# Fitting a nanobody to a ricin B lectin domain

How does a binder cover exposed aromatic rings while satisfying the polar and charged groups around them? That is the problem posed by this site on a ricin B lectin domain-containing protein from Aphanomyces astaci. The binder is a 122-residue nanobody. All structures, and all judgements of whether binding rises, falls or holds, are computed rather than measured.

Target sequence: MKRRQWFYDPVIQSIKSKSSRLCLDAPEHKHGGSVVLANCDPNNVNQKWVLNDFTGQIHHATHFGFSLGAPDDVDGLVRLLWSDKNNVNQHWNIKPVKANA

Starting binder: QVQLQESGGGLVQAGGSLRLSCAASGNIFRILIMGWYRQAPGKEREFVASITEGGNTVYADSVKGRFTISRDNAKNTVYLQMNSLKPEDTAVYYCAVLAQTRDDPYDSKAYWGQGTQVTVSS

Numbering is sequential along each chain, not by an antibody scheme. Initially, binder Ile33, Tyr37, Ser50, Ala96, Ala110 and Trp112 surround target Phe64, while the binder's CDR3 loop reaches target Asn52, Phe54, His59 and Lys85. Each design makes one replacement in the parent sequence, the best so far, and is compared with it.

## Serine 108 to threonine

How would you characterise the binding outcome of this CDR3 replacement?

Result: Greatly improved predicted binding, and this design becomes the parent sequence. Thr108 keeps serine's hydrogen bond to target Asn52 and adds packing against target His59, plausibly through its extra methyl group. Binder Phe29, Arg30 and Leu32 also gain contacts with target Phe54, Asp53 and Asn52, respectively.

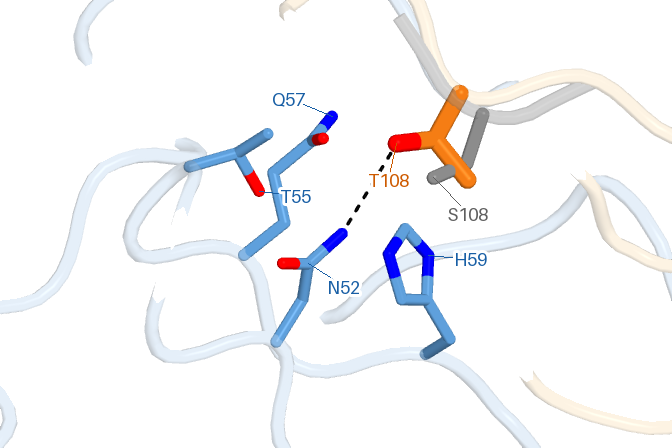
Serine 108 (gray) to threonine (orange), with target Asn52, Thr55, Gln57 and His59 in blue. These views use one predicted model apiece and draw its polar contacts as dashes; some don't hold up in repeat predictions, and the text doesn't count them.

## Isoleucine 33 to valine

What's the likely effect of shortening this CDR1 side chain?

Result: Likely a large loss in binding. Val33 still meets target Phe64 but trades target Ala61 for Val50. Binder Arg30, Leu32 and Leu98 lose their contacts with target Asp53, Asn52 and His59, suggesting that the smaller residue unsettles its surroundings.

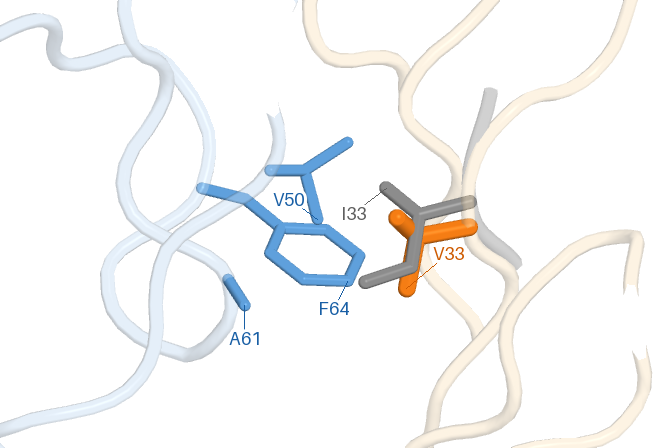
Isoleucine 33 to valine, with target Val50, Ala61 and Phe64.

## Asparagine 56 to aspartate

Does this CDR2 replacement weaken or strengthen binding?

Result: Neither; predicted binding is steady. Asparagine's hydrogen bond to the backbone of target Pro10 disappears and aspartate only grazes the surface, so that bond seems dispensable.

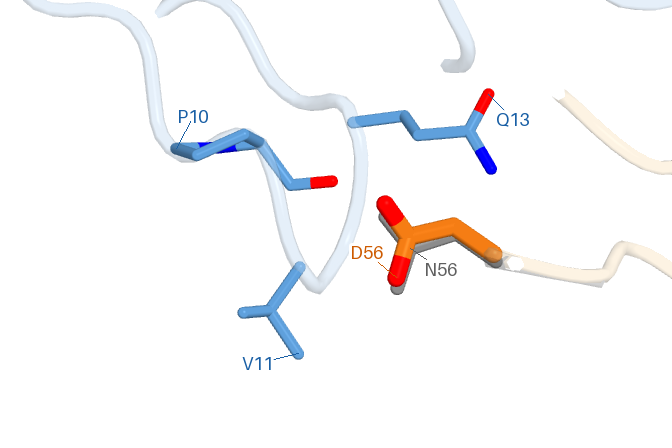
Asparagine 56 to aspartate, with target Pro10, Val11 and Gln13.

## Asparagine 56 to serine

How would you characterise binding with serine here?

Result: Essentially unchanged predicted binding. Ser56 keeps the bond to target Pro10 and rests against target Gln13. The salt bridge from binder Arg30 to target Asp53 is lost without evident cost.

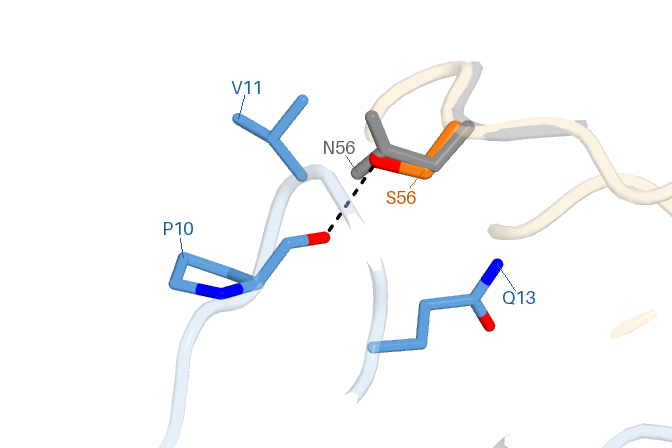
Asparagine 56 to serine, with target Pro10, Val11 and Gln13.

## Alanine 96 to valine

What's the likely effect of enlarging this CDR3 residue?

Result: Likely no real change. Both side chains lie against target Phe64. Binder Leu98 now reaches that ring too, but the extra coverage apparently adds little.

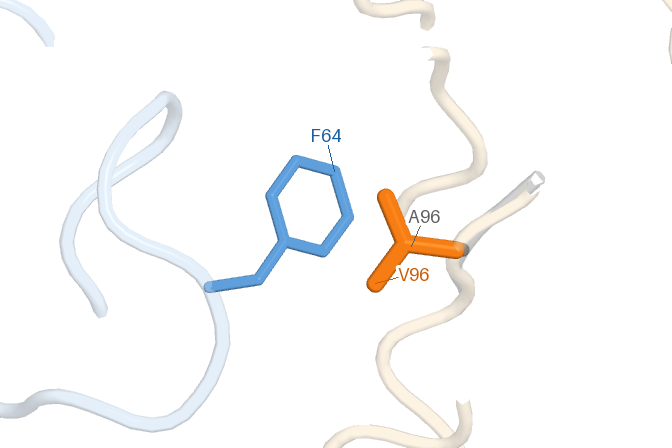
Alanine 96 to valine, with target Phe64.

## Threonine 52 to serine

Does removing this CDR2 methyl group weaken or strengthen binding?

Result: Neither, in the model. Threonine only brushes target Gln13 and Val50, and serine only Gln13, so little seems to be at stake.

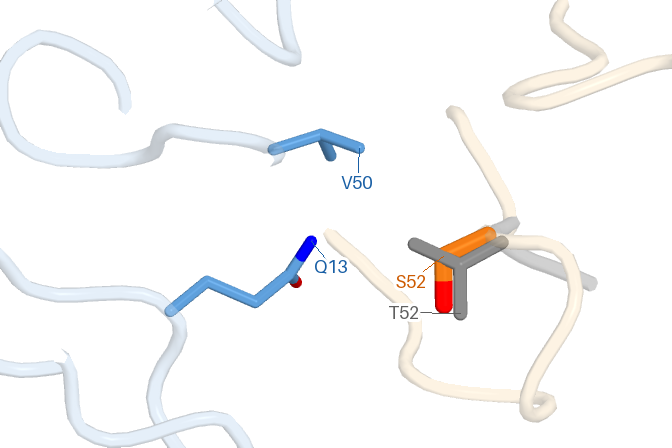
Threonine 52 to serine, with target Gln13 and Val50.

## Tyrosine 106 to proline

How would you characterise the outcome of this CDR3 replacement?

Result: Impaired predicted binding. Proline, like tyrosine, contacts target Phe54, but binder Pro105 loses that ring and binder Asp104 loses its salt bridge to target Lys85. Proline's restricted backbone may reshape the loop.

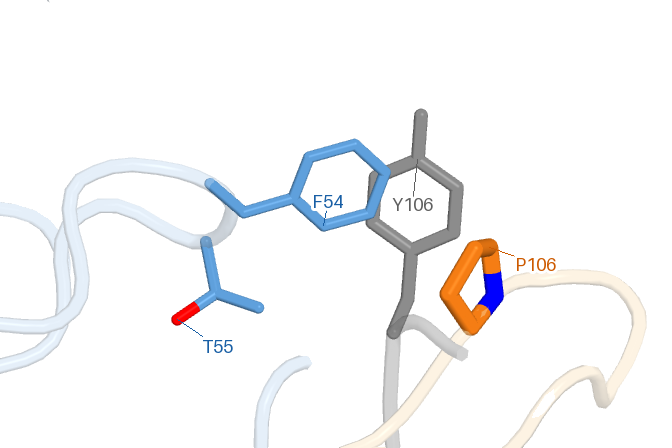
Tyrosine 106 to proline, with target Phe54 and Thr55.

## Leucine 98 to tyrosine

What's the likely effect of an aromatic ring at this CDR3 position?

Result: Likely a large loss in binding. Leucine rests on target His59, whereas tyrosine hydrogen-bonds to target His59 and Ser83 and lies against His59, Phe64 and Gly65. These richer contacts do not explain the loss, though the rigid ring may be awkward to accommodate.

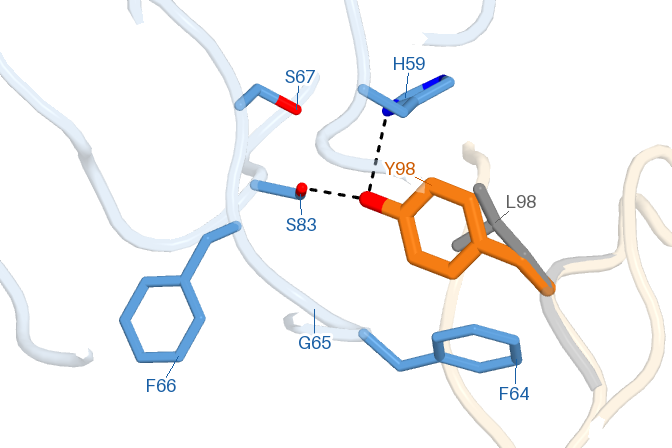
Leucine 98 to tyrosine, with target His59, Phe64, Gly65 and Ser83.

## Aspartate 107 to threonine

Does this CDR3 replacement weaken or strengthen binding?

Result: It sharply weakens predicted binding. Aspartate lies against target Lys85, which threonine hardly reaches, and binder Arg30 loses its salt bridge. Removing a negative charge beside the lysine may also cost some attraction.

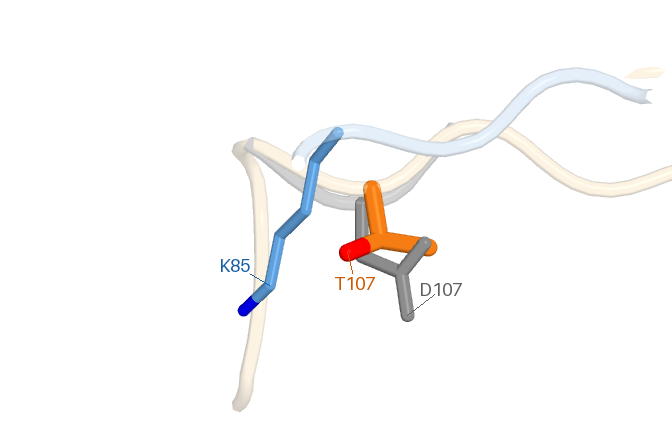
Aspartate 107 to threonine, with target Lys85.

## Phenylalanine 29 to tyrosine

How would you characterise binding with a hydroxyl on this CDR1 ring?

Result: Severely impaired predicted binding. Phenylalanine sits against target Phe54, but tyrosine finds no lasting contact, and binder Arg30 loses its salt bridge. The polar hydroxyl may suit this hydrophobic pairing poorly.

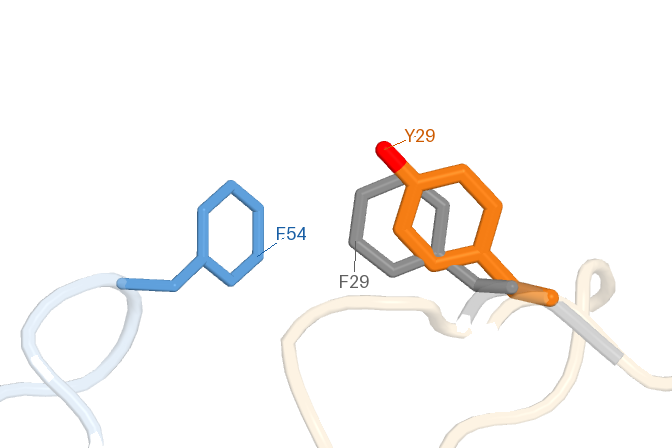
Phenylalanine 29 to tyrosine, with target Phe54.

## Valine 58 to arginine

What's the likely effect of this CDR2 replacement?

Result: Likely a large loss in binding. Valine nestles among target Val45, Lys48 and Thr62. The arginine design cannot be placed reliably, so its contacts are unknown; a long, positive side chain may fit badly beside the lysine.

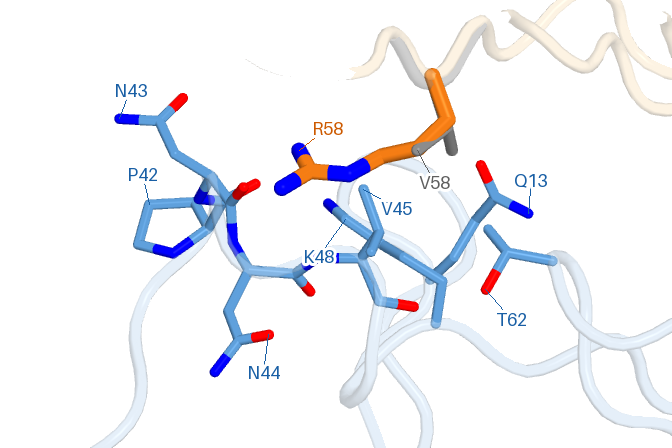
Valine 58 to arginine, overlaid on the parent's pose, with target Val45, Lys48 and Thr62.

## Aspartate 107 to tyrosine

Does an aromatic side chain here weaken or strengthen binding?

Result: It greatly weakens predicted binding, although tyrosine preserves the packing against target Lys85. Both neutral replacements fare badly, which suggests that aspartate's charge matters more than contact alone.

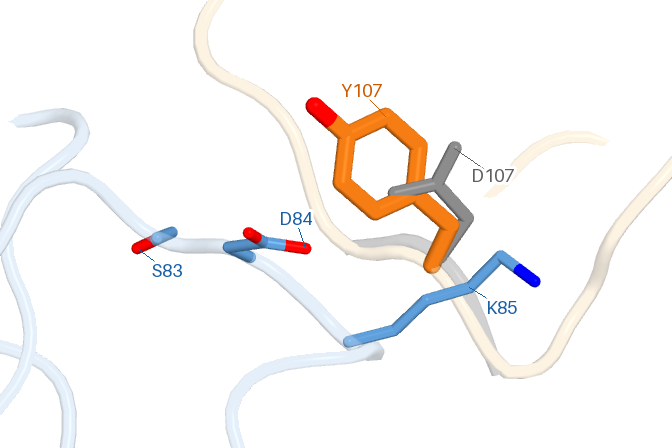
Aspartate 107 to tyrosine, with target Ser83, Asp84 and Lys85.

## Leucine 98 to glutamate

How would you characterise binding with an acid at this position?

Result: Improved predicted binding, so Glu98 joins Thr108 in the parent sequence. Where leucine simply rests on target His59, glutamate hydrogen-bonds to it and to the backbone of target Gly65, and contacts target Phe64. Its slim, flexible chain may reach polar partners without tyrosine's bulk.

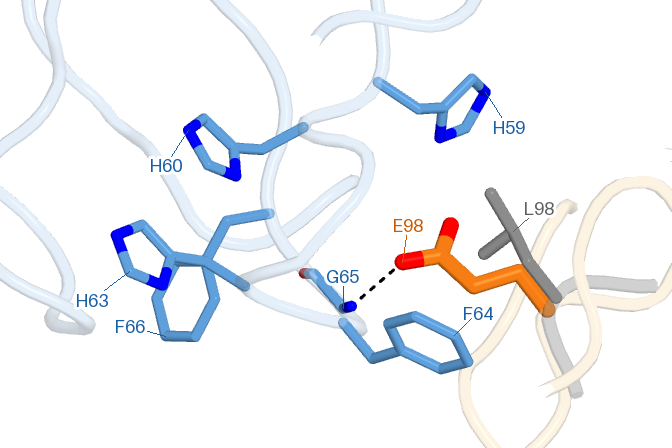
Leucine 98 to glutamate, with target His59, Phe64 and Gly65.

## Isoleucine 33 to leucine

What's the likely effect of moving this side chain's branch point?

Result: Likely no real change. Leucine keeps target Val50 and Phe64 and adds Ala61, while binder Ala110 slips off Phe64. Given the valine result, size appears to matter more than branching.

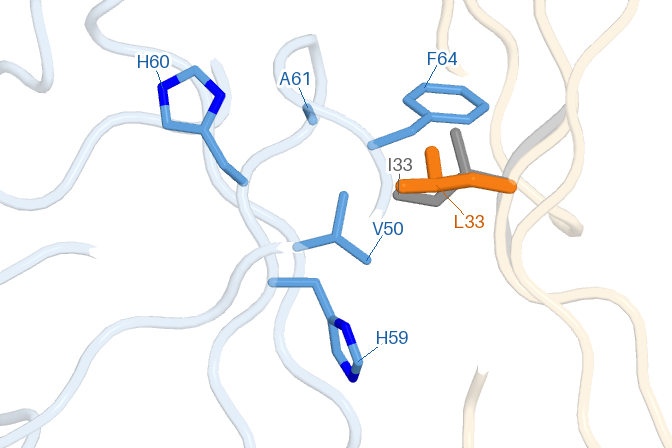
Isoleucine 33 to leucine, with target Val50, Ala61 and Phe64.

## Glutamate 53 to asparagine

Does removing this CDR2 charge weaken or strengthen binding?

Result: Neither; computed binding holds steady. That is consistent with the position, where neither residue keeps a contact with the target.

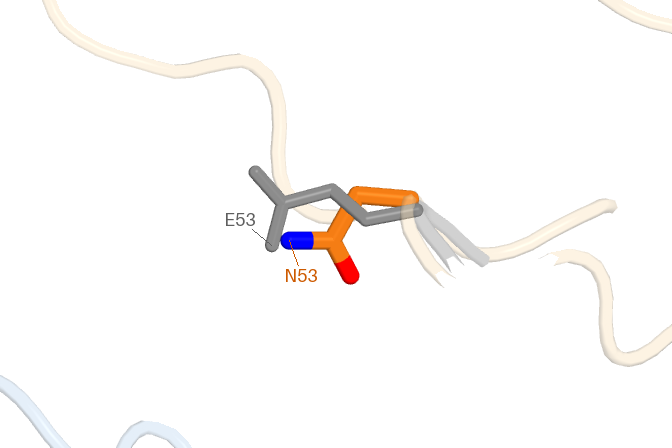
Glutamate 53 to asparagine, with no target residue near enough to draw.

## Threonine 108 to alanine

How would you characterise the outcome of trimming this side chain?

Result: Severely impaired predicted binding. Alanine gives up both the hydrogen bond to target Asn52 and the packing against target His59. Together with the serine comparison, this suggests that threonine's combination of hydroxyl and methyl suits the site.

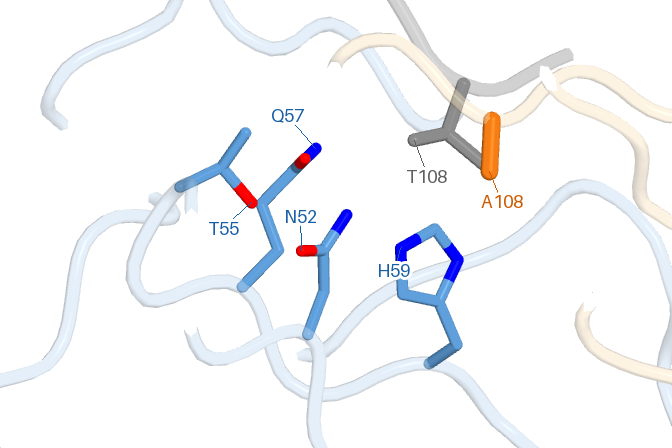
Threonine 108 to alanine, with target Asn52 and His59.

## Proline 105 to aspartate

What's the likely effect of this CDR3 replacement?

Result: Likely a gain in binding, and the replacement is kept. Proline contacts target Phe54, whereas aspartate takes over the packing and salt bridge with target Lys85 from binder Asp104. Binder Asp107 gains a hydrogen bond to that lysine's backbone, and binder Trp112 meets target Phe64. The rearrangement apparently outweighs bringing Asp107 near the like charge of target Asp84.

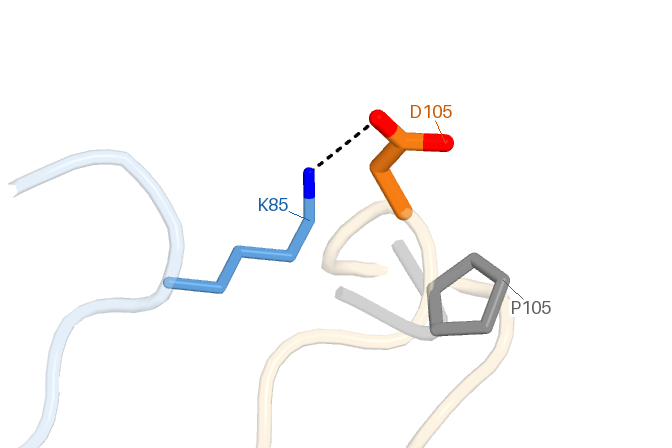
Proline 105 to aspartate, with target Lys85 and the parent overlaid on the new pose.

## What this target wants from a binder

The best design combines serine 108 to threonine, leucine 98 to glutamate and proline 105 to aspartate. Its interface is modelled confidently, and its predicted binding is far better than the starting binder's.

Final binder: QVQLQESGGGLVQAGGSLRLSCAASGNIFRILIMGWYRQAPGKEREFVASITEGGNTVYADSVKGRFTISRDNAKNTVYLQMNSLKPEDTAVYYCAVEAQTRDDDYDTKAYWGQGTQVTVSS

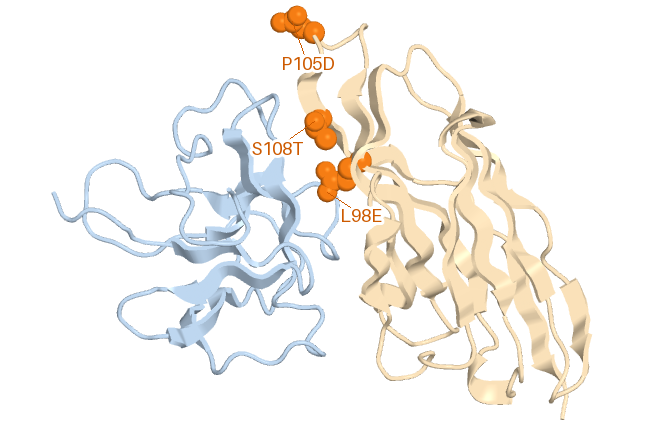
The final complex, with the target pale blue, the binder pale orange and the replaced side chains as orange spheres.

The predictions favor a largely hydrophobic enclosure for target Phe64, including binder Ile33, Tyr37, Ala96, Ala110 and Trp112, with isoleucine or leucine at position 33. Nearby, binder Phe47 and compact Val58 cover target Val45 and Thr62. In CDR3, they favor threonine at 108 between target Asn52 and His59, glutamate at 98 by the backbone of target Gly65, tyrosine at 106 against target Phe54, and aspartates at 105 and 107 beside target Lys85.

Binder positions 52, 53, 56 and 96 tolerate the replacements tried. The predictions argue against shrinking 33 or 108, neutralising 107, or placing tyrosine at 29 or 98, arginine at 58 or proline at 106. As tyrosine at 98 illustrates, more contacts need not mean better predicted binding.